Researcher: A single tyrosine sits in the site, on a helix of an antibiotic biosynthesis monooxygenase from the Pseudomonas syringae group.

This is the target: MNTQVKPIVLIAVLKARPGKEAALKEALLTLVEPSRSEPGNIEYVLFEKSDEAGTFYMRECFEHQAALDAHVATAHYQQFSAAAGELLATPPQLIFLDQVSH

This is the starting nanobody: EVQLVESGGGVVQPGRSLRLSCAASGFTISDYSMHWVRQAPGKGLEWIGNINPGGDTNYNPSLKSLVTISRDDSTNTLYLQMNSLRAEDTAIYYCARKPPKNSDSGGPIFYMDSWGKGTLVTVSS

How do they meet?

Modeller: Every structure and binding outcome here is computed, not measured. Numbering is sequential along each chain. In the binder's framework, Q39 hydrogen-bonds to the backbone of target L88 and A89, while the G42 and L45 backbones bond to target R17 and G85, respectively. Binder L45, Y94 and W115 gather around target P91. In the CDR3 loop, F110 lies among target L14, Y77, F80, S81, A84, L88 and P92, and Y111 meets target L68, V72 and L94.

Researcher: The first trial changes CDR3. Is binding preserved, improved, or reduced following I109P, F110G and Y111F?

Modeller: Reduced, in the prediction. The variant cannot be placed reliably. Glycine removes the ring that filled a largely hydrophobic pocket, a plausible cost, though the mutations aren't separated.

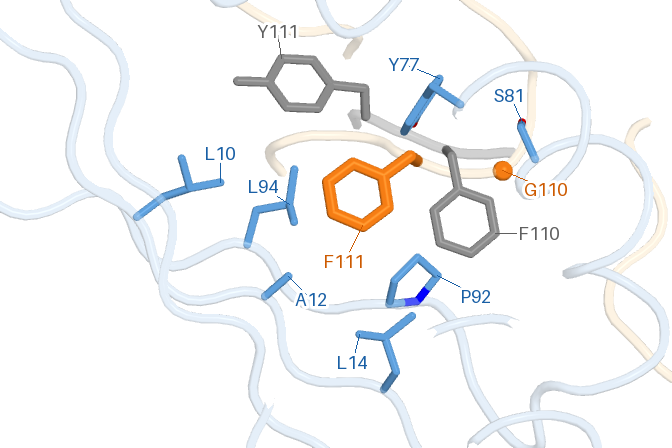
Y111F and F110G overlaid on the earlier pose, with old side chains gray, new ones orange, and target residues including Y77 and L94 blue. Each close-up shows one of several predicted models, with close polar atoms joined by dashes; only those that persist from model to model count as bonds in the text.

Researcher: Would one anticipate the G106E, G107S, M112L variant to bind less well than the parent sequence, our best so far?

Modeller: No, comparable binding is anticipated. These CDR3 positions are peripheral: E106 loses glycine's faint contact with target V72 and Q78, S107 grazes V72 instead of S81, and L112 brushes target L94 as methionine does. Ties aren't carried forward.

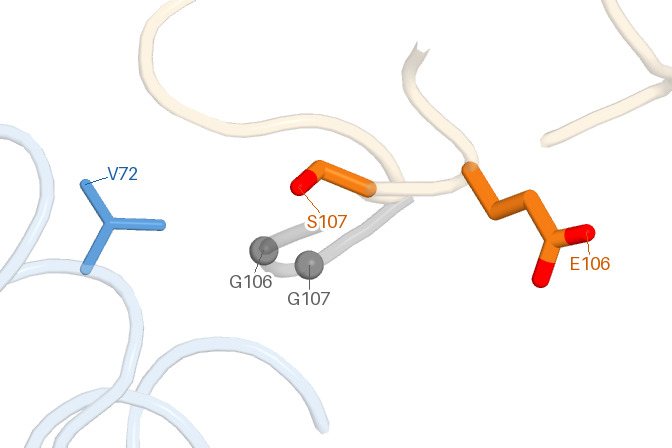
G107S and G106E near target V72, with the old binder overlaid on the new pose.

Researcher: If the binder carried K98S, N102Y and M112F, would binding get stronger?

Modeller: No, predicted binding stays about the same, though the pose is uncertain. Perhaps little is at stake: binder K98 has no stable contact, and N102 and M112 only skim target D69 and L94.

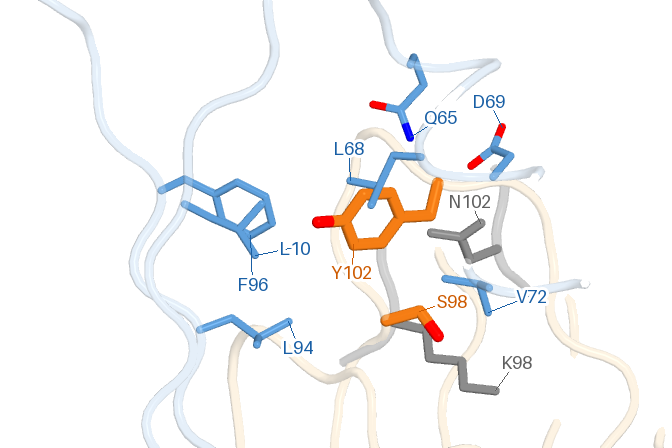
N102Y and K98S with target residues including L68, D69 and F96.

Researcher: Does D113E weaken or strengthen binding?

Modeller: Neither; it's steady in the model. The longer side chain keeps its charge and gives up only glancing contact with target strand residues L94 and F96.

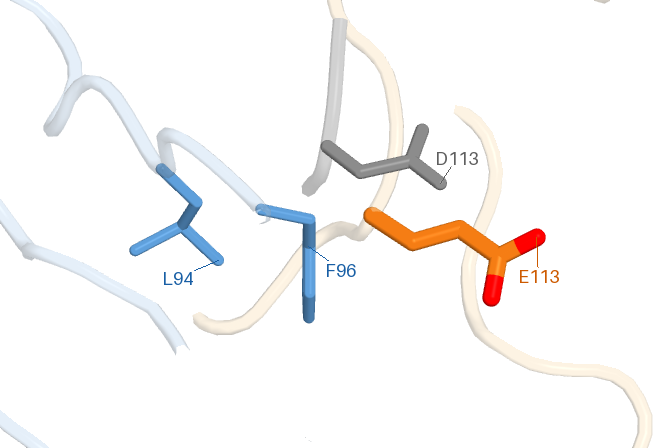
D113E beside target L94 and F96.

Researcher: Before I put M112I on the order sheet, does it hurt binding?

Modeller: Yes, predicted binding suffers, and no reliable pose emerges. Methionine's light touch on target L94 doesn't explain that. Isoleucine branches near the backbone and might disturb the loop's shape.

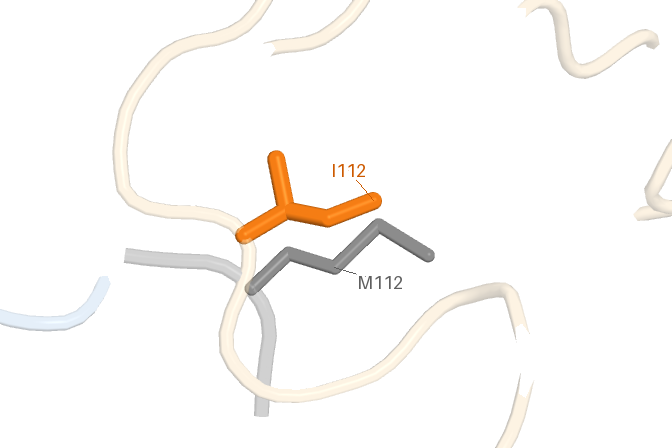
M112I, with no target residue close enough to draw.

Researcher: Is the effect of K101R, F110K and M112F on affinity positive, negative, or null?

Modeller: Negative, as computed, with the placement unresolved. Binder K101 and M112 have little contact to lose, so I suspect F110K, which offers a charge to a greasy pocket.

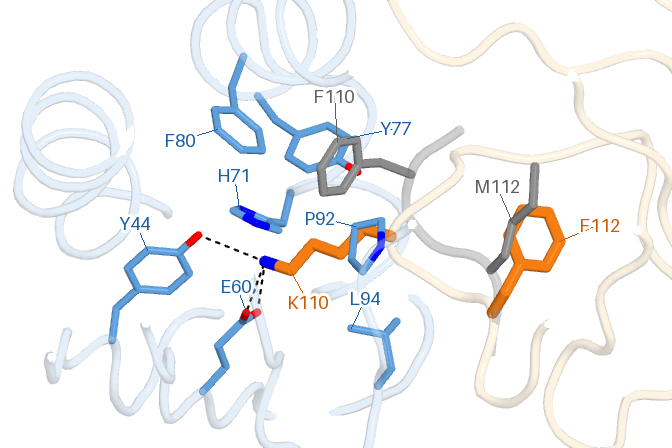
F110K and M112F with target residues including Y77, F80 and P92.

Researcher: Is binding preserved, improved, or reduced following K101R, N102Y and P108F?

Modeller: Preserved, the model suggests. R101 gains a salt bridge to target D69, while Y102 and F108 find no lasting partner. The pose shifts and binder Y111 leaves target L68 and L94, possibly cancelling the gain.

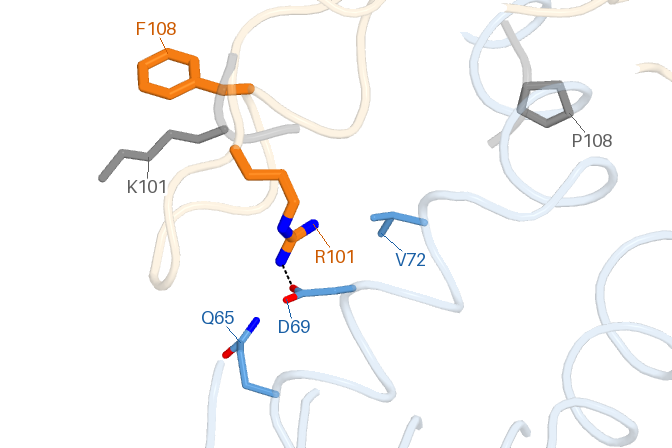
K101R and P108F with target Q65, D69 and V72, the old binder overlaid on the new pose.

Researcher: Would one anticipate I109P alone to bind less well than the parent sequence?

Modeller: No, comparable binding is anticipated. The residue grazes target S81 instead of P92. Binder Y111 gains target F96, while L45 loses target L88 and F110 loses target L14 and F80. Proline alone therefore seems not to explain the first trial.

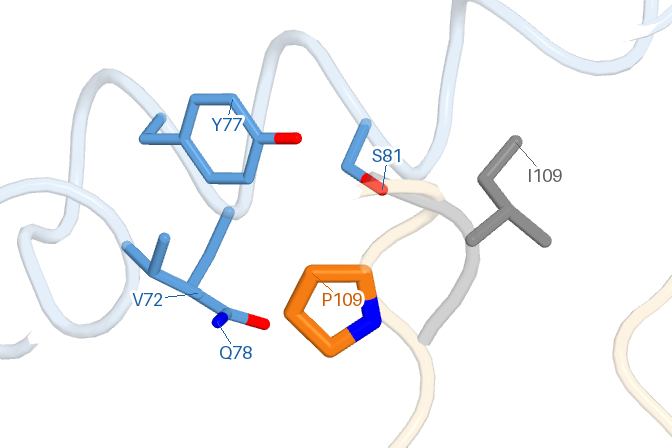
I109P near target Y77, Q78 and S81, the old binder overlaid on the new pose.

Researcher: With I109L, Y111R and D113G, would binding get stronger?

Modeller: No, it is predicted to weaken instead. There is no dependable pose, but arginine seems a poor substitute for a ring lying against nonpolar target L68, V72 and L94.

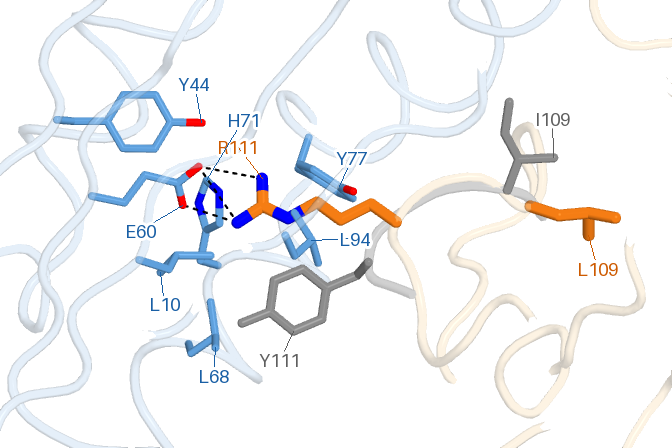
Y111R and I109L with target residues including L68, Y77 and L94.

Researcher: Does G106A weaken or strengthen binding?

Modeller: Neither; modelled binding is steady. Glycine only brushes target V72 and Q78, and the added methyl finds nothing to hold.

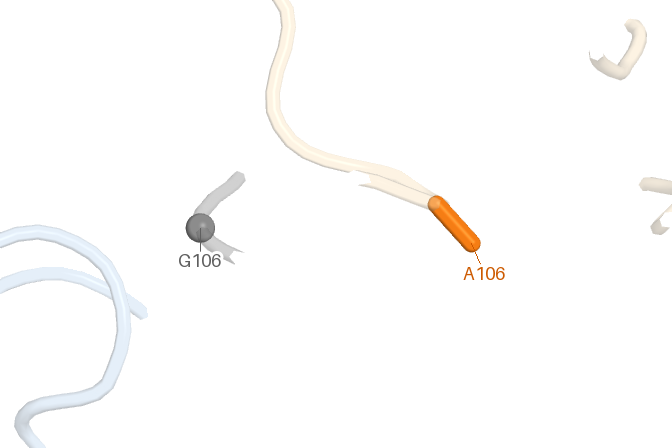
G106A, the old binder overlaid on the new pose, with no target residue in range.

Researcher: Before I order K101L, P108F and F110G together, do they hurt binding?

Modeller: Yes, binding is expected to suffer, and the pose is unclear. Binder K101 and P108 hardly engage the target, so suspicion again falls on replacing the F110 ring with flexible glycine.

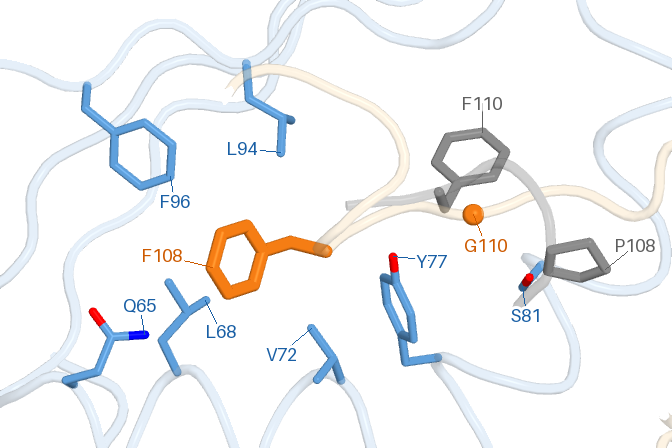
F110G and P108F with target residues including V72, Y77 and S81.

Researcher: Is the effect of P99L on affinity positive, negative, or null?

Modeller: Positive, by prediction, and this becomes the parent sequence. Proline, early in CDR3, has no stable contact, whereas leucine reaches target F96. Binder L45 gains packing with target G85 and Y111 with target L10, while F110 loses target L14 but adds a backbone hydrogen bond to S81. Both hydrophobic reach and a freer backbone may contribute.

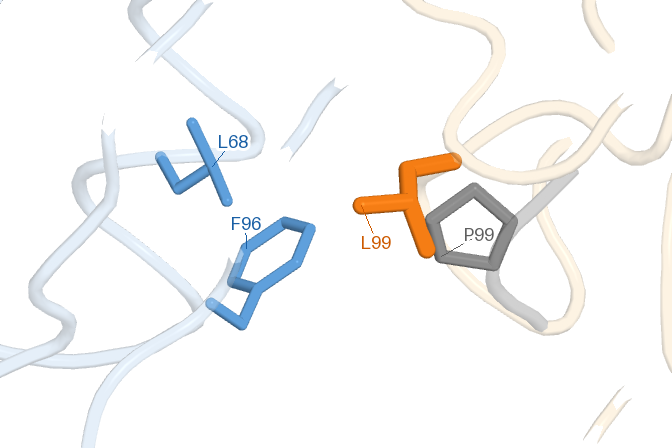
P99L beside target L68 and F96.

Researcher: Is binding preserved, improved, or reduced following L99V, P108K and F110Y?

Modeller: Greatly reduced, in the prediction, with no trustworthy pose. In the parent sequence, L99 rests on target F96, P108 on target A82, and F110 on target S81, L88 and P92. A shorter side chain, a charge and an added hydroxyl could each disrupt that packing.

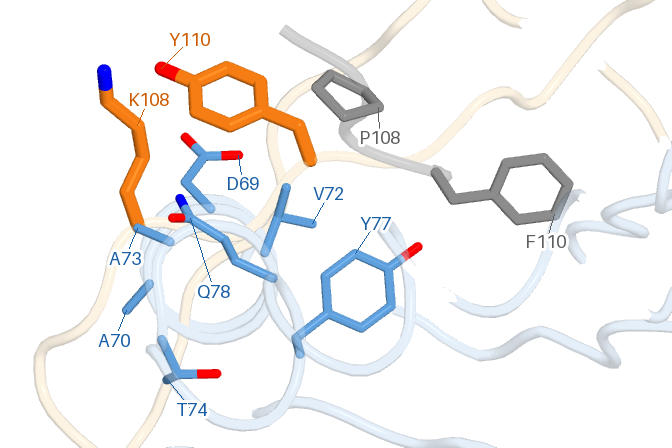
F110Y and P108K overlaid on the earlier pose, with target residues including V72, Y77 and Q78.

Researcher: Would one anticipate the P100G, F110N, Y111F variant to bind less well?

Modeller: No; one would anticipate far better binding, and it becomes the parent sequence. G100 loses proline's contact with target D69, and N110 only skims target Y77 and S81. F111 keeps target V72, Y77 and L94 but loses tyrosine's other contacts, including a hydrogen bond to E60. Meanwhile, binder L99 gains target L68, and I109 settles against target Q78 and A82. The loop may seat better as a whole, and in this setting it evidently needs no ring at 110.

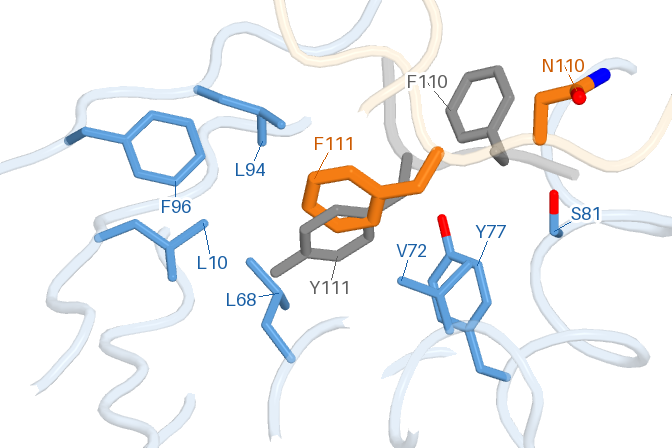
Y111F and F110N with target residues including V72, Y77, S81 and L94.

Researcher: If the binder carried I109A, F111M and M112V, would binding get stronger?

Modeller: No, it is predicted to weaken sharply, without a settled pose. Alanine probably cannot cover target Q78 and A82, and methionine lacks the flat ring that meets target Y77. Valine also branches like the earlier isoleucine at 112, so any of these mutations could matter.

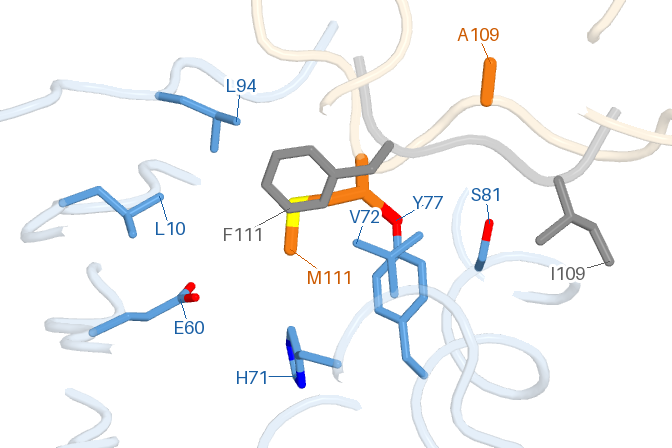
F111M and I109A with target residues including V72, Y77 and L94.

Researcher: Does F111Y alone weaken or strengthen binding?

Modeller: It weakens predicted binding. Yet tyrosine regains target L10, L68 and H71 and the hydrogen bond to E60, and binder W115 bonds to the backbone of target P92. The contacts don't explain the result; perhaps burying the hydroxyl costs more than its bond repays. This trial does isolate a preference for phenylalanine in this loop.

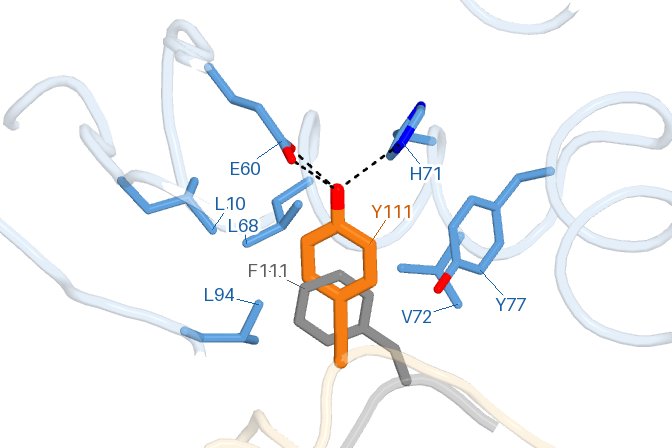
F111Y with target residues including L10, E60, H71 and Y77.

Researcher: Before I order K101R, N110L and F111Y together, do they hurt binding?

Modeller: Yes, modelled binding suffers badly. R101 finds no steady partner, while L110 nestles against target Y77, F80, S81 and P92. The pose shifts, and Y111 meets target L68 and V72, leaving Y77 and L94. Binder I109 loses target Q78 and A82, and D113 loses target F96. New contacts from binder L99 and W115 apparently don't compensate.

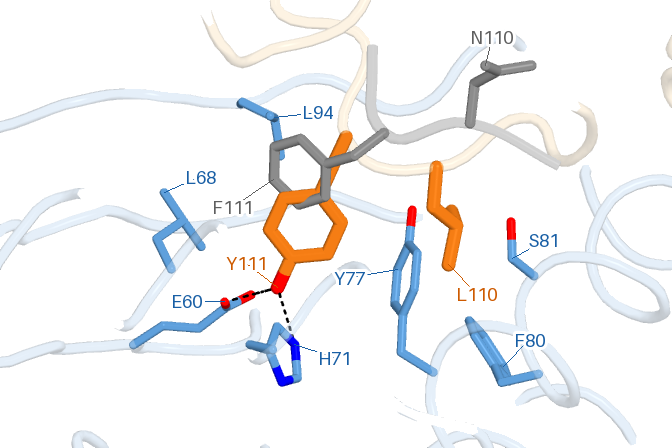
F111Y and N110L with target residues including L68, Y77, F80 and S81.

Researcher: Is the effect of G100P, K101R and N110L on affinity positive, negative, or null?

Modeller: Negative, as computed. P100 regains target D69, R101 stays unengaged, and L110 enters the pocket by target Y77 and F80. But binder I109 loses target Q78, and D113 again loses target F96. Filling that pocket may pull neighbouring residues out of place, although N110L is never tested alone.

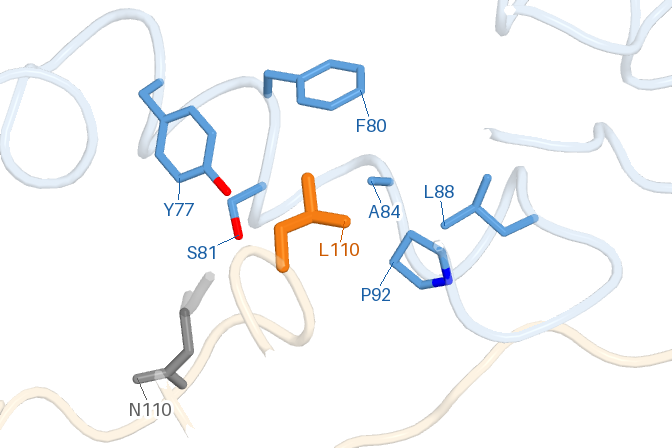
N110L near target Y77, F80, S81 and P92, the old binder overlaid on the new pose.

Researcher: Is binding preserved, improved, or reduced following L99P?

Modeller: Greatly reduced, the model predicts. Leucine's packing against target L68 gives way to a faint touch on D69, and binder I109 loses target Q78. Leucine thus seems to support the wider loop as well as making its own contact.

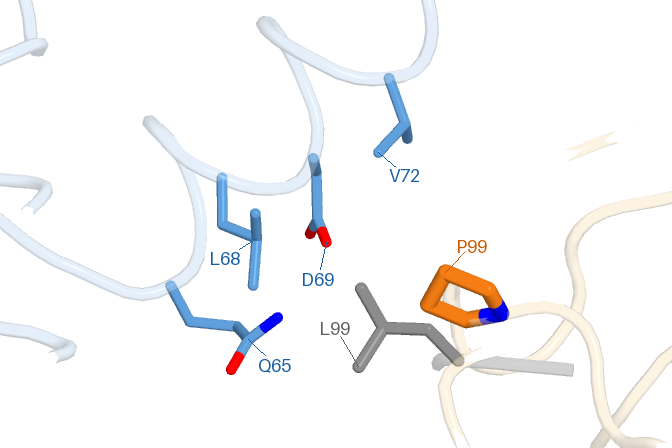
L99P with target Q65, L68, D69 and V72.

Researcher: Which design comes out best overall?

Modeller: The one carrying P99L, P100G, F110N and Y111F. It is predicted to bind far better than the start, with moderate confidence in its interface.

Its sequence is: EVQLVESGGGVVQPGRSLRLSCAASGFTISDYSMHWVRQAPGKGLEWIGNINPGGDTNYNPSLKSLVTISRDDSTNTLYLQMNSLRAEDTAIYYCARKLGKNSDSGGPINFMDSWGKGTLVTVSS

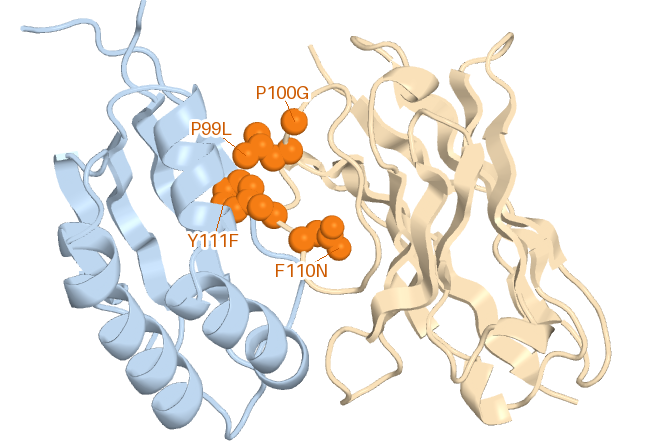
The final complex, with the target pale blue, the binder pale orange, and side chains that differ from the start as orange spheres.

Researcher: What does this target want from a binder?

Modeller: The predictions favor hydrophobic CDR3 side chains at particular places: leucine at 99 against target L68, isoleucine at 109 across target Q78 and A82, and phenylalanine at 111 against target V72, Y77 and L94. Binder D113 adds packing against target F96. Framework Q39, G42, L45, Y94 and W115, never varied here, supply hydrogen bonds and packing around target R17 and the stretch from G85 to P92.

The favored loop also has glycine at 100 and a small polar asparagine at 110, though neither is isolated as a cause. The predictions argue against proline at 99, tyrosine at 111, isoleucine at 112 and, less certainly, leucine at 110 or a positive charge at 110 or 111. They favor a loop that fits as a whole over extra contacts at any one position.